Q: The target is a PepSY-like domain-containing protein from Alistipes putredinis: MVIKTLDELAVTYKVVFADGTQVKFRRNGMWREIKSRSRAVPSAVVPAQIADYVARNFPGTFLVGIEHTCREWEVKLNNTIELTFDDKRFALKEYDD

The starting design is a 91-residue minibinder: NRLKREAINRLEKLARMIAKIAKKIEKAGDSEESRELRSRVMFISNYVGVLKALAKSTDEEKTLKEILDFAKEFRKQLEEILKEVEKLLSN

The two are predicted to dock like this:
């Protein structure tokens, strides 16, 4: 199901694609969150620093979710691990199994 | 994948159209109307960037058709914006 509108009152706009990919957009059209049911999120949306960290520390995994807030990056891996990075330096702030 | 290439091509055409419209809005000067038009163009531009990333990362036909539907709608919106910009430029 695809929900698209410019006149919704929500803080974010949500679109669900047929393959299960979900994107939440900010009011200016920047994405806030991308997540998928079972495949990797598009590599183009992942900061290189985060991609490198995951490749080094969780080999064989891939991102199924990524969210960018004003202070943090939150990612979810296909093995259910969630990581939170500082926005400016990409320092790991939180590790949740 | 022919559908994937079509989606990417259409999104790239939209990006070029967006760039041309943005230049026209800049030429129209600063006003409430031009700021609103710039905001609408920026929204579409950012959204198109995400659609292009998705089109490059998926081979799923149904998703690619959905992306093409977004591209068609945004082209229509950009054509409407262009008409409004041309009014501003002509006073």
């Amino acid at each position: 199901m695809v929900i698209k509108t410019l006149d919704e009152l929500a803080v974010t706009y949500k679109v669900v694609f047929a393959d299960g990919t979900q994107v939440k957009f900010r009011r200016n059209g920047m994405w806030r969150e991308i997540k998928s049911r079972s495949r990797a999120v598009p590599s183009a949306v992942v900061p290189a620093q985060i991609a490198d960290y995951v490749a080094r520390n969780f080999p064989g995994t891939f991102l199924v979710g990524i969210e960018h807030t004003c202070r943090e990056w939150e990612v979810k891996l296909n093995n259910t691990i969630e990581l939170t990075f500082d926005d400016k330096r990409f320092a790991l702030k939180e590790y949740d199994d | 994948n022919r559908l994937k290439r079509e989606a990417i091509n259409r999104l790239e055409k939209l990006a070029r159209m967006i760039a041309k419209i943005a230049k026209k809005i800049e030429k129209a000067g600063d006003s409430e109307e031009s700021r609103e038009l710039r905001s609408r163009v920026m929204f579409i531009s950012n959204y198109v960037g995400v659609l292009k990333a998705l089109a490059k990362s998926t081979d799923e036909e149904k998703t690619l058709k959905e992306i093409l539907d977004f591209a068609k709608e945004f082209r229509k919106q950009l054509e409407e914006i262009l008409k409004e910009v041309e009014k501003l430029l002509s006073n």

Where do they meet?

A: Binder helices 2 and 3 cover target strand residues V15, F17, V23 and F25, and reach the loops around A18, D19 and R27 to W31. All structures here are computed, and every verdict on binding comes from a prediction of the interface, not a measurement.

Q: What happens with L51R+E73Y?

A: Binder L51 rests against target F17, while E73 grazes target K4. The candidate ranks far lower than the start, with no reliable placement on the target. Burying a charge beside an aromatic ring is a likely cause, though either substitution could contribute.

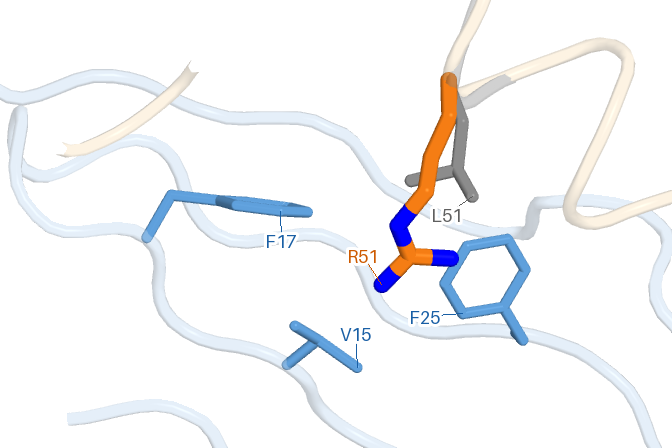
L51R is overlaid on the earlier pose, with the old side chain gray, the new one orange, and target V15, F17 and F25 blue. The close-ups each come from a single predicted structure, whose polar contacts are dashed; some don't hold up in repeat predictions, and the text doesn't count them.

Q: And A53V+L54D?

A: Binder A53 brushes target P42, A44 and V45, and L54 lies against target F17 and P42. This pair also ranks far lower, and its position is uncertain. Aspartate probably suits that nonpolar patch poorly, but crowding by valine cannot be excluded.

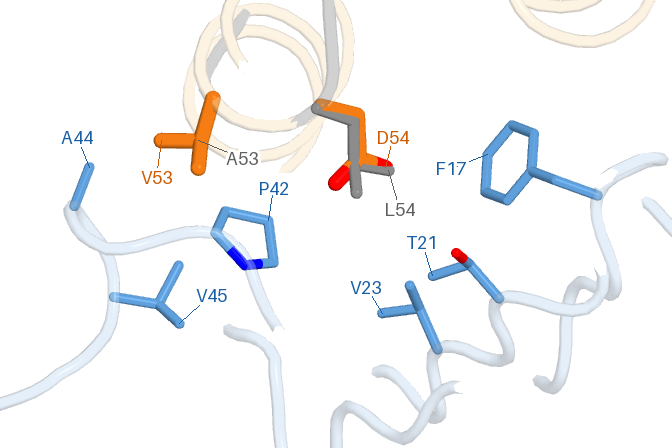
A53V+L54D is overlaid on the earlier pose beside target F17, T21, V23 and P42.

Q: What about V50L?

A: Binder V50 sits among target V23, F25 and W31. The ranking hardly moves, so valine stays. Leucine meets the same partners, suggesting room for a slightly larger hydrophobic group, while binder F43 loses touch with target L6.

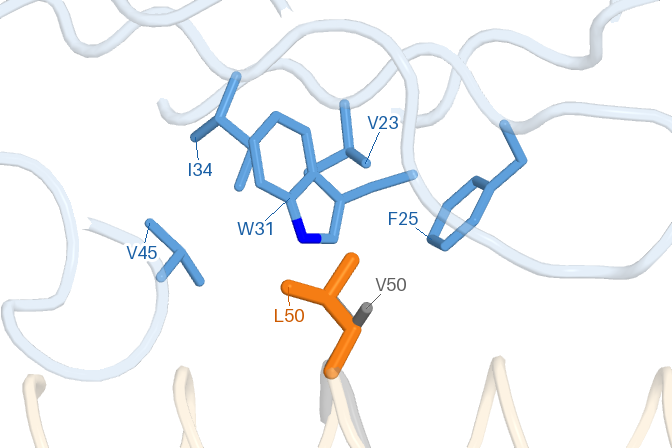
V50L appears with target V23, F25 and W31.

Q: How does F43A+T58Y fare?

A: Binder F43 covers target L6, R27, N28 and G29, while T58, in a loop, skims target D19 and R39. The candidate ranks much lower. Alanine retains only target N28. Tyrosine hydrogen-bonds to target T21 and touches R39 and P42, but binder T63 loses its hold on target D19. Either loss might outweigh the new contacts.

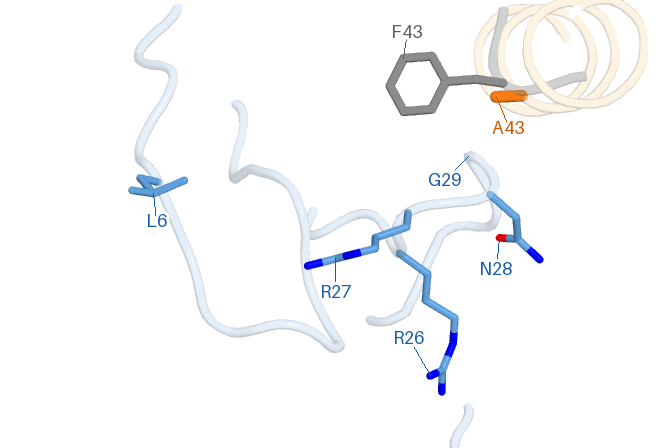
F43A is shown with target L6 and R26 to G29.

Q: What does E60S do?

A: Binder E60 lies in the loop before helix 3, against target D19. Serine ranks higher, and this candidate becomes the current lead. It still touches target D19, while binder F43 loses target L6, so contacts do not explain the gain. A short polar residue may suit the turn better.

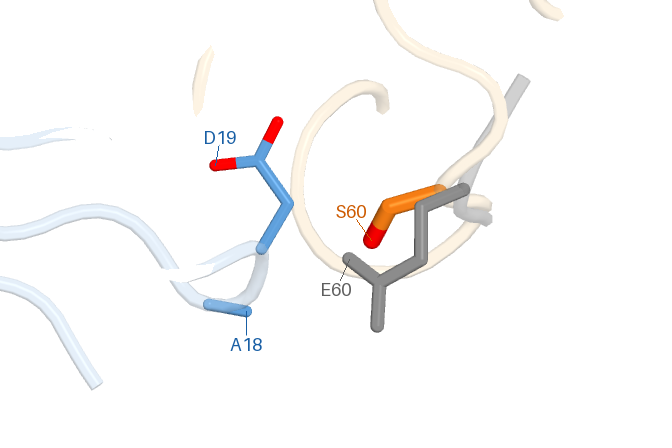
E60S is drawn beside target A18 and D19.

Q: And S60K, at the same position?

A: Binder S60 touches target D19. Lysine ranks lower than the current lead, so serine stays. The contact persists, and offering an opposite charge evidently is not enough. A long, flexible side chain may be a liability here.

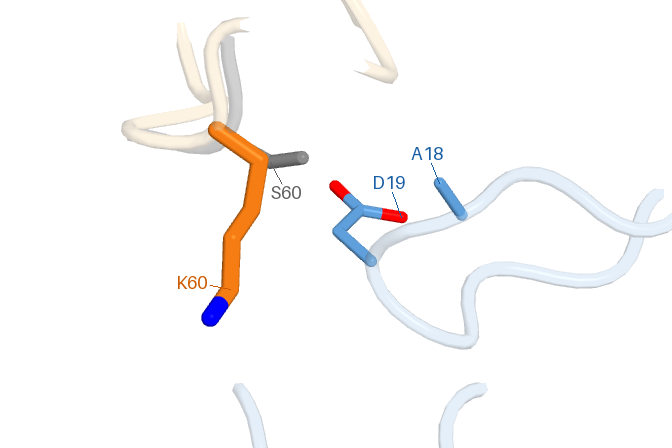
S60K is drawn beside target A18 and D19.

Q: What comes of L82D?

A: Binder L82, on helix 3, has no lasting contact with the target. The candidate ranks about level and is not kept. Aspartate makes no steady contact either, probably because it lies away from the interface.

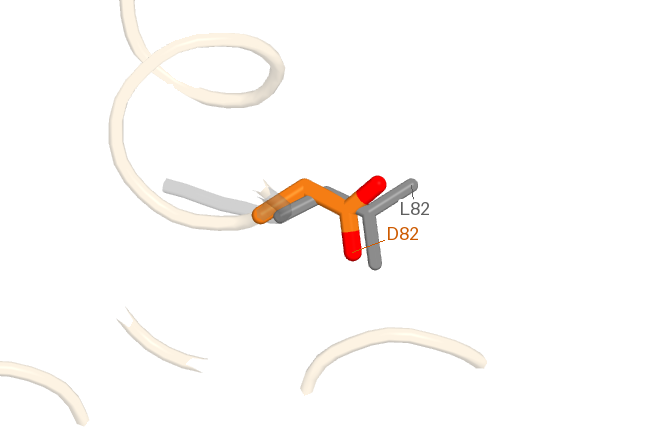
L82D is shown with no target residue near enough to draw.

Q: How about L51E?

A: This replaces the binder leucine lying against target F17. It ranks far lower, and no dependable pose emerges. Together with the arginine candidate, this suggests that the position resists charge of either sign, as expected where a side chain is shielded from water.

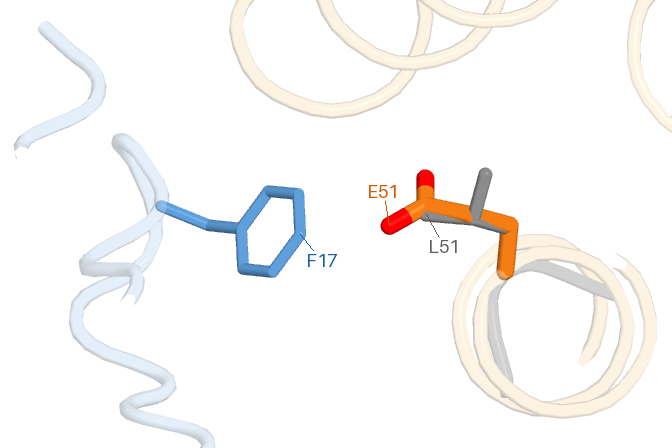
L51E is overlaid on the earlier pose beside target F17.

Q: What follows from T63W?

A: Binder T63, on helix 3, touches target F17 and D19 and hydrogen-bonds to the D19 backbone. Tryptophan sends the ranking far lower, leaving the binder's placement unresolved. It removes the hydroxyl and is probably too bulky for the space.

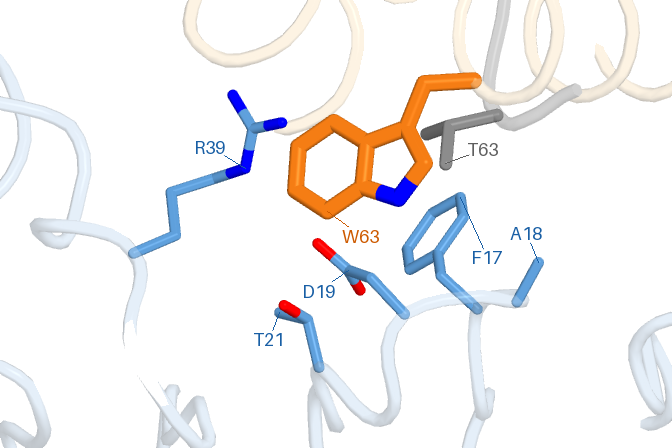
T63W appears with target F17, A18, D19, T21 and R39.

Q: And N46R+I67P?

A: Binder N46 hydrogen-bonds to the backbone of target N28 and touches G29 and M30, while I67 just reaches target F17. The pair ranks far lower and has no trustworthy pose. Arginine may overshoot the target loop, and proline may disrupt helix 3, but their effects cannot be separated.

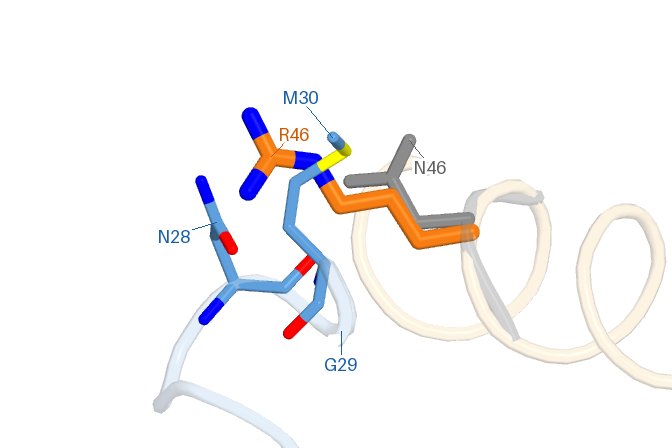
N46R is overlaid on the earlier pose beside target N28, G29 and M30.

Q: Where does Y47S+L54T land?

A: In the current lead, Y47 leans on target F25, and L54 on target F17 and T21. The candidate lands far lower, without a convincing arrangement on the target. Both replacements are smaller and more polar, which plausibly leaves the two target rings poorly covered.

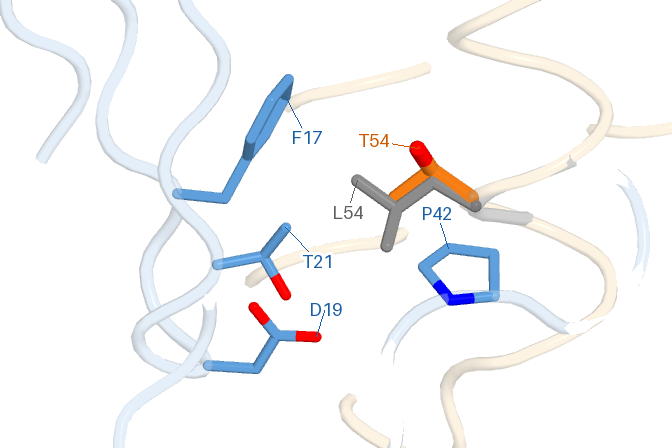
L54T is overlaid on the earlier pose beside target F17, D19, T21 and P42.

Q: What about E66D?

A: Binder E66 hydrogen-bonds to the backbone of target M1 and A18, and touches V2, F17 and A18. Aspartate ranks far lower. It keeps the bond to target A18 and the V2 and F17 contacts, but loses the M1 bond and the packing against A18. Since the charge is unchanged, reach seems to matter.

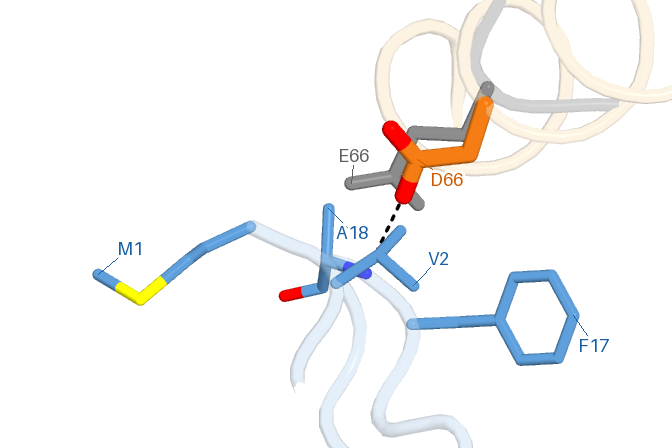
E66D is shown with target M1, V2, F17 and A18.

Q: How does S60D compare?

A: Binder S60 sits against target D19. The result is roughly a tie, and serine remains. Aspartate keeps that contact, arguing against simple charge repulsion as the drawback of the original glutamate. Serine and aspartate are both short and good at capping the start of a helix, which could explain the pattern.

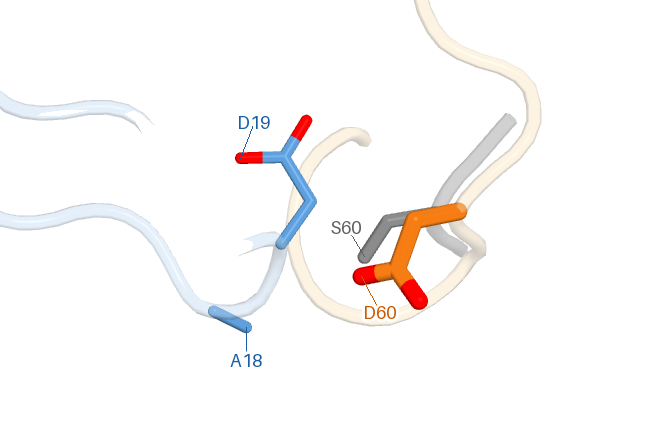
S60D is drawn beside target A18 and D19.

Q: And N46S?

A: Binder N46 bonds to the backbone of target N28 and lies along G29 and M30. With serine, the design ranks much lower. The hydrogen bond moves to the target G29 backbone and the M30 contact survives, but binder F43 loses target R27 and N28. Asparagine's length may keep this end of helix 2 aligned with the loop.

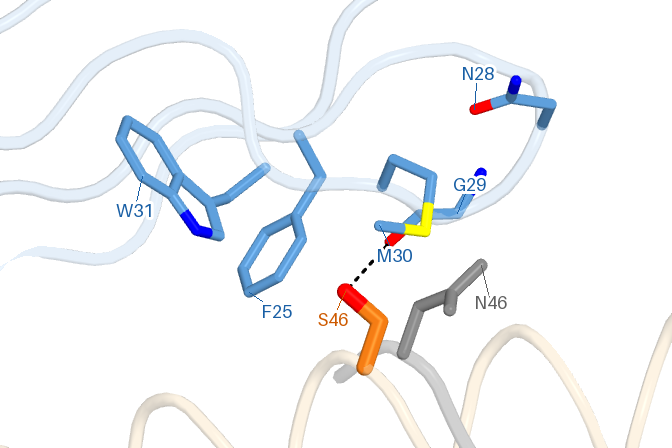
N46S appears with target F25 and N28 to W31.

Q: What does Y47V+L54I give?

A: Binder Y47 contacts target F25, and L54 contacts target F17 and T21. This candidate ranks higher and becomes the current lead. Valine touches target F25 and also G29, while isoleucine keeps leucine's partners. The contrast with Y47S+L54T suggests that nonpolar character matters more than having a ring, though neither substitution can be credited alone.

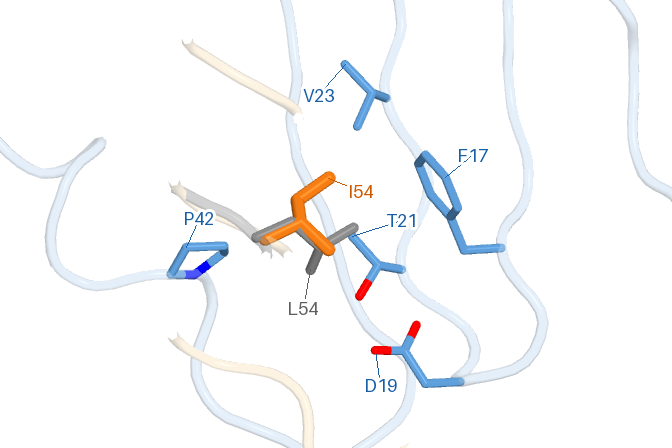
L54I is shown with target F17, D19, T21, V23 and P42.

Q: How about L51M+T63L?

A: Binder L51 and T63 both touch target F17, and T63 also bonds to the target D19 backbone. The pair ranks far lower than the current lead. Both new residues meet target F17, and methionine adds V15. However, binder positions 58 and 63 lose their hydrogen bonds to target D19, and I54 loses target T21. The added nonpolar contact apparently cannot make up for these losses.

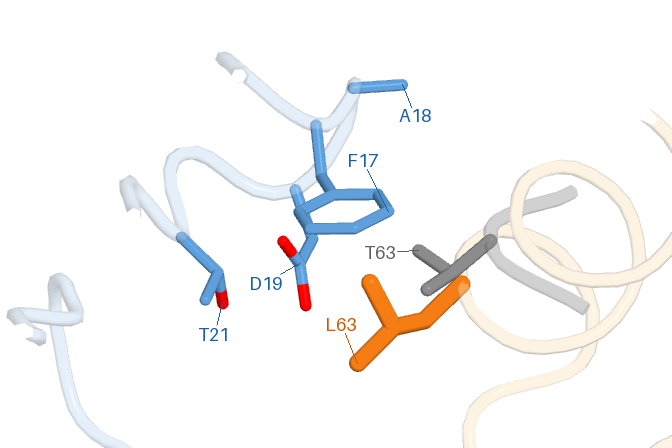
T63L appears with target F17, A18, D19 and T21.

Q: What happens with E66I+F74N?

A: Binder E66 touches target F17 and A18 and bonds to the A18 backbone, while F74 has no consistent target partner. The ranking is far lower. Isoleucine only grazes target V2, and asparagine gains no partner. Binder F70 loses target V15 and F17, and binder F43 loses target Y13. Losing the glutamate is a plausible cause, given E66D, although F74N might also unsettle the binder's fold.

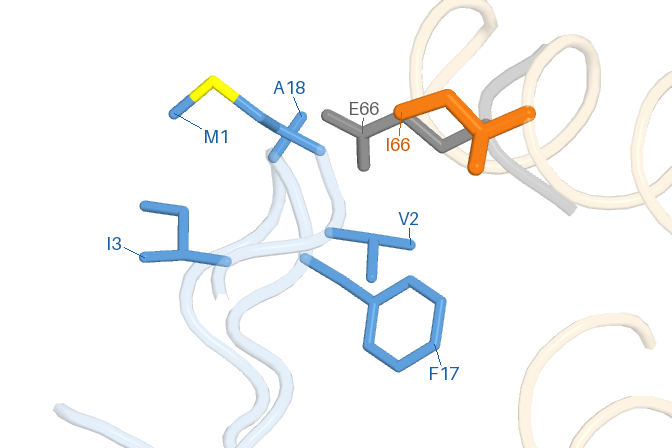
E66I is shown with target M1, V2, I3, F17 and A18.

Q: Which design is best overall?

A: The one carrying Y47V+L54I+E60S, which ranks far higher than the start and has a confidently predicted interface: NRLKREAINRLEKLARMIAKIAKKIEKAGDSEESRELRSRVMFISNVVGVLKAIAKSTDSEKTLKEILDFAKEFRKQLEEILKEVEKLLSN

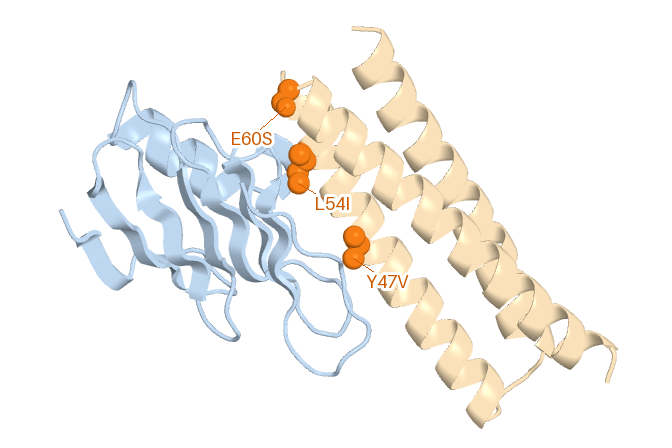
The whole complex shows the target in pale blue, the binder in pale orange, and Y47V+L54I+E60S as orange spheres.

Q: What does this target want from a binder?

A: The predictions favor a nonpolar center, with binder V47, V50, L51, I54 and F70 covering the target's strands around F17, V23 and F25. Aliphatic side chains suit the helix 2 positions, and position 50 accepts valine or leucine. Binder F43 spreads over the target loop at R27 to G29, where a large ring seems useful, though no candidate tests it alone.

Around that center, they favor polar side chains sized to reach the target's backbone: binder N46 to target N28, T63 to target D19, and E66 to target A18. Binder position 60 does best with a short residue, serine or aspartate.

They argue against charge at binder position 51, shortening 46 or 66, and great bulk at 63. Paired substitutions also caution, less firmly, against small polar residues at 47 and 54, proline within helix 3, and trading the hydrogen bonds at the edge for more hydrophobic surface.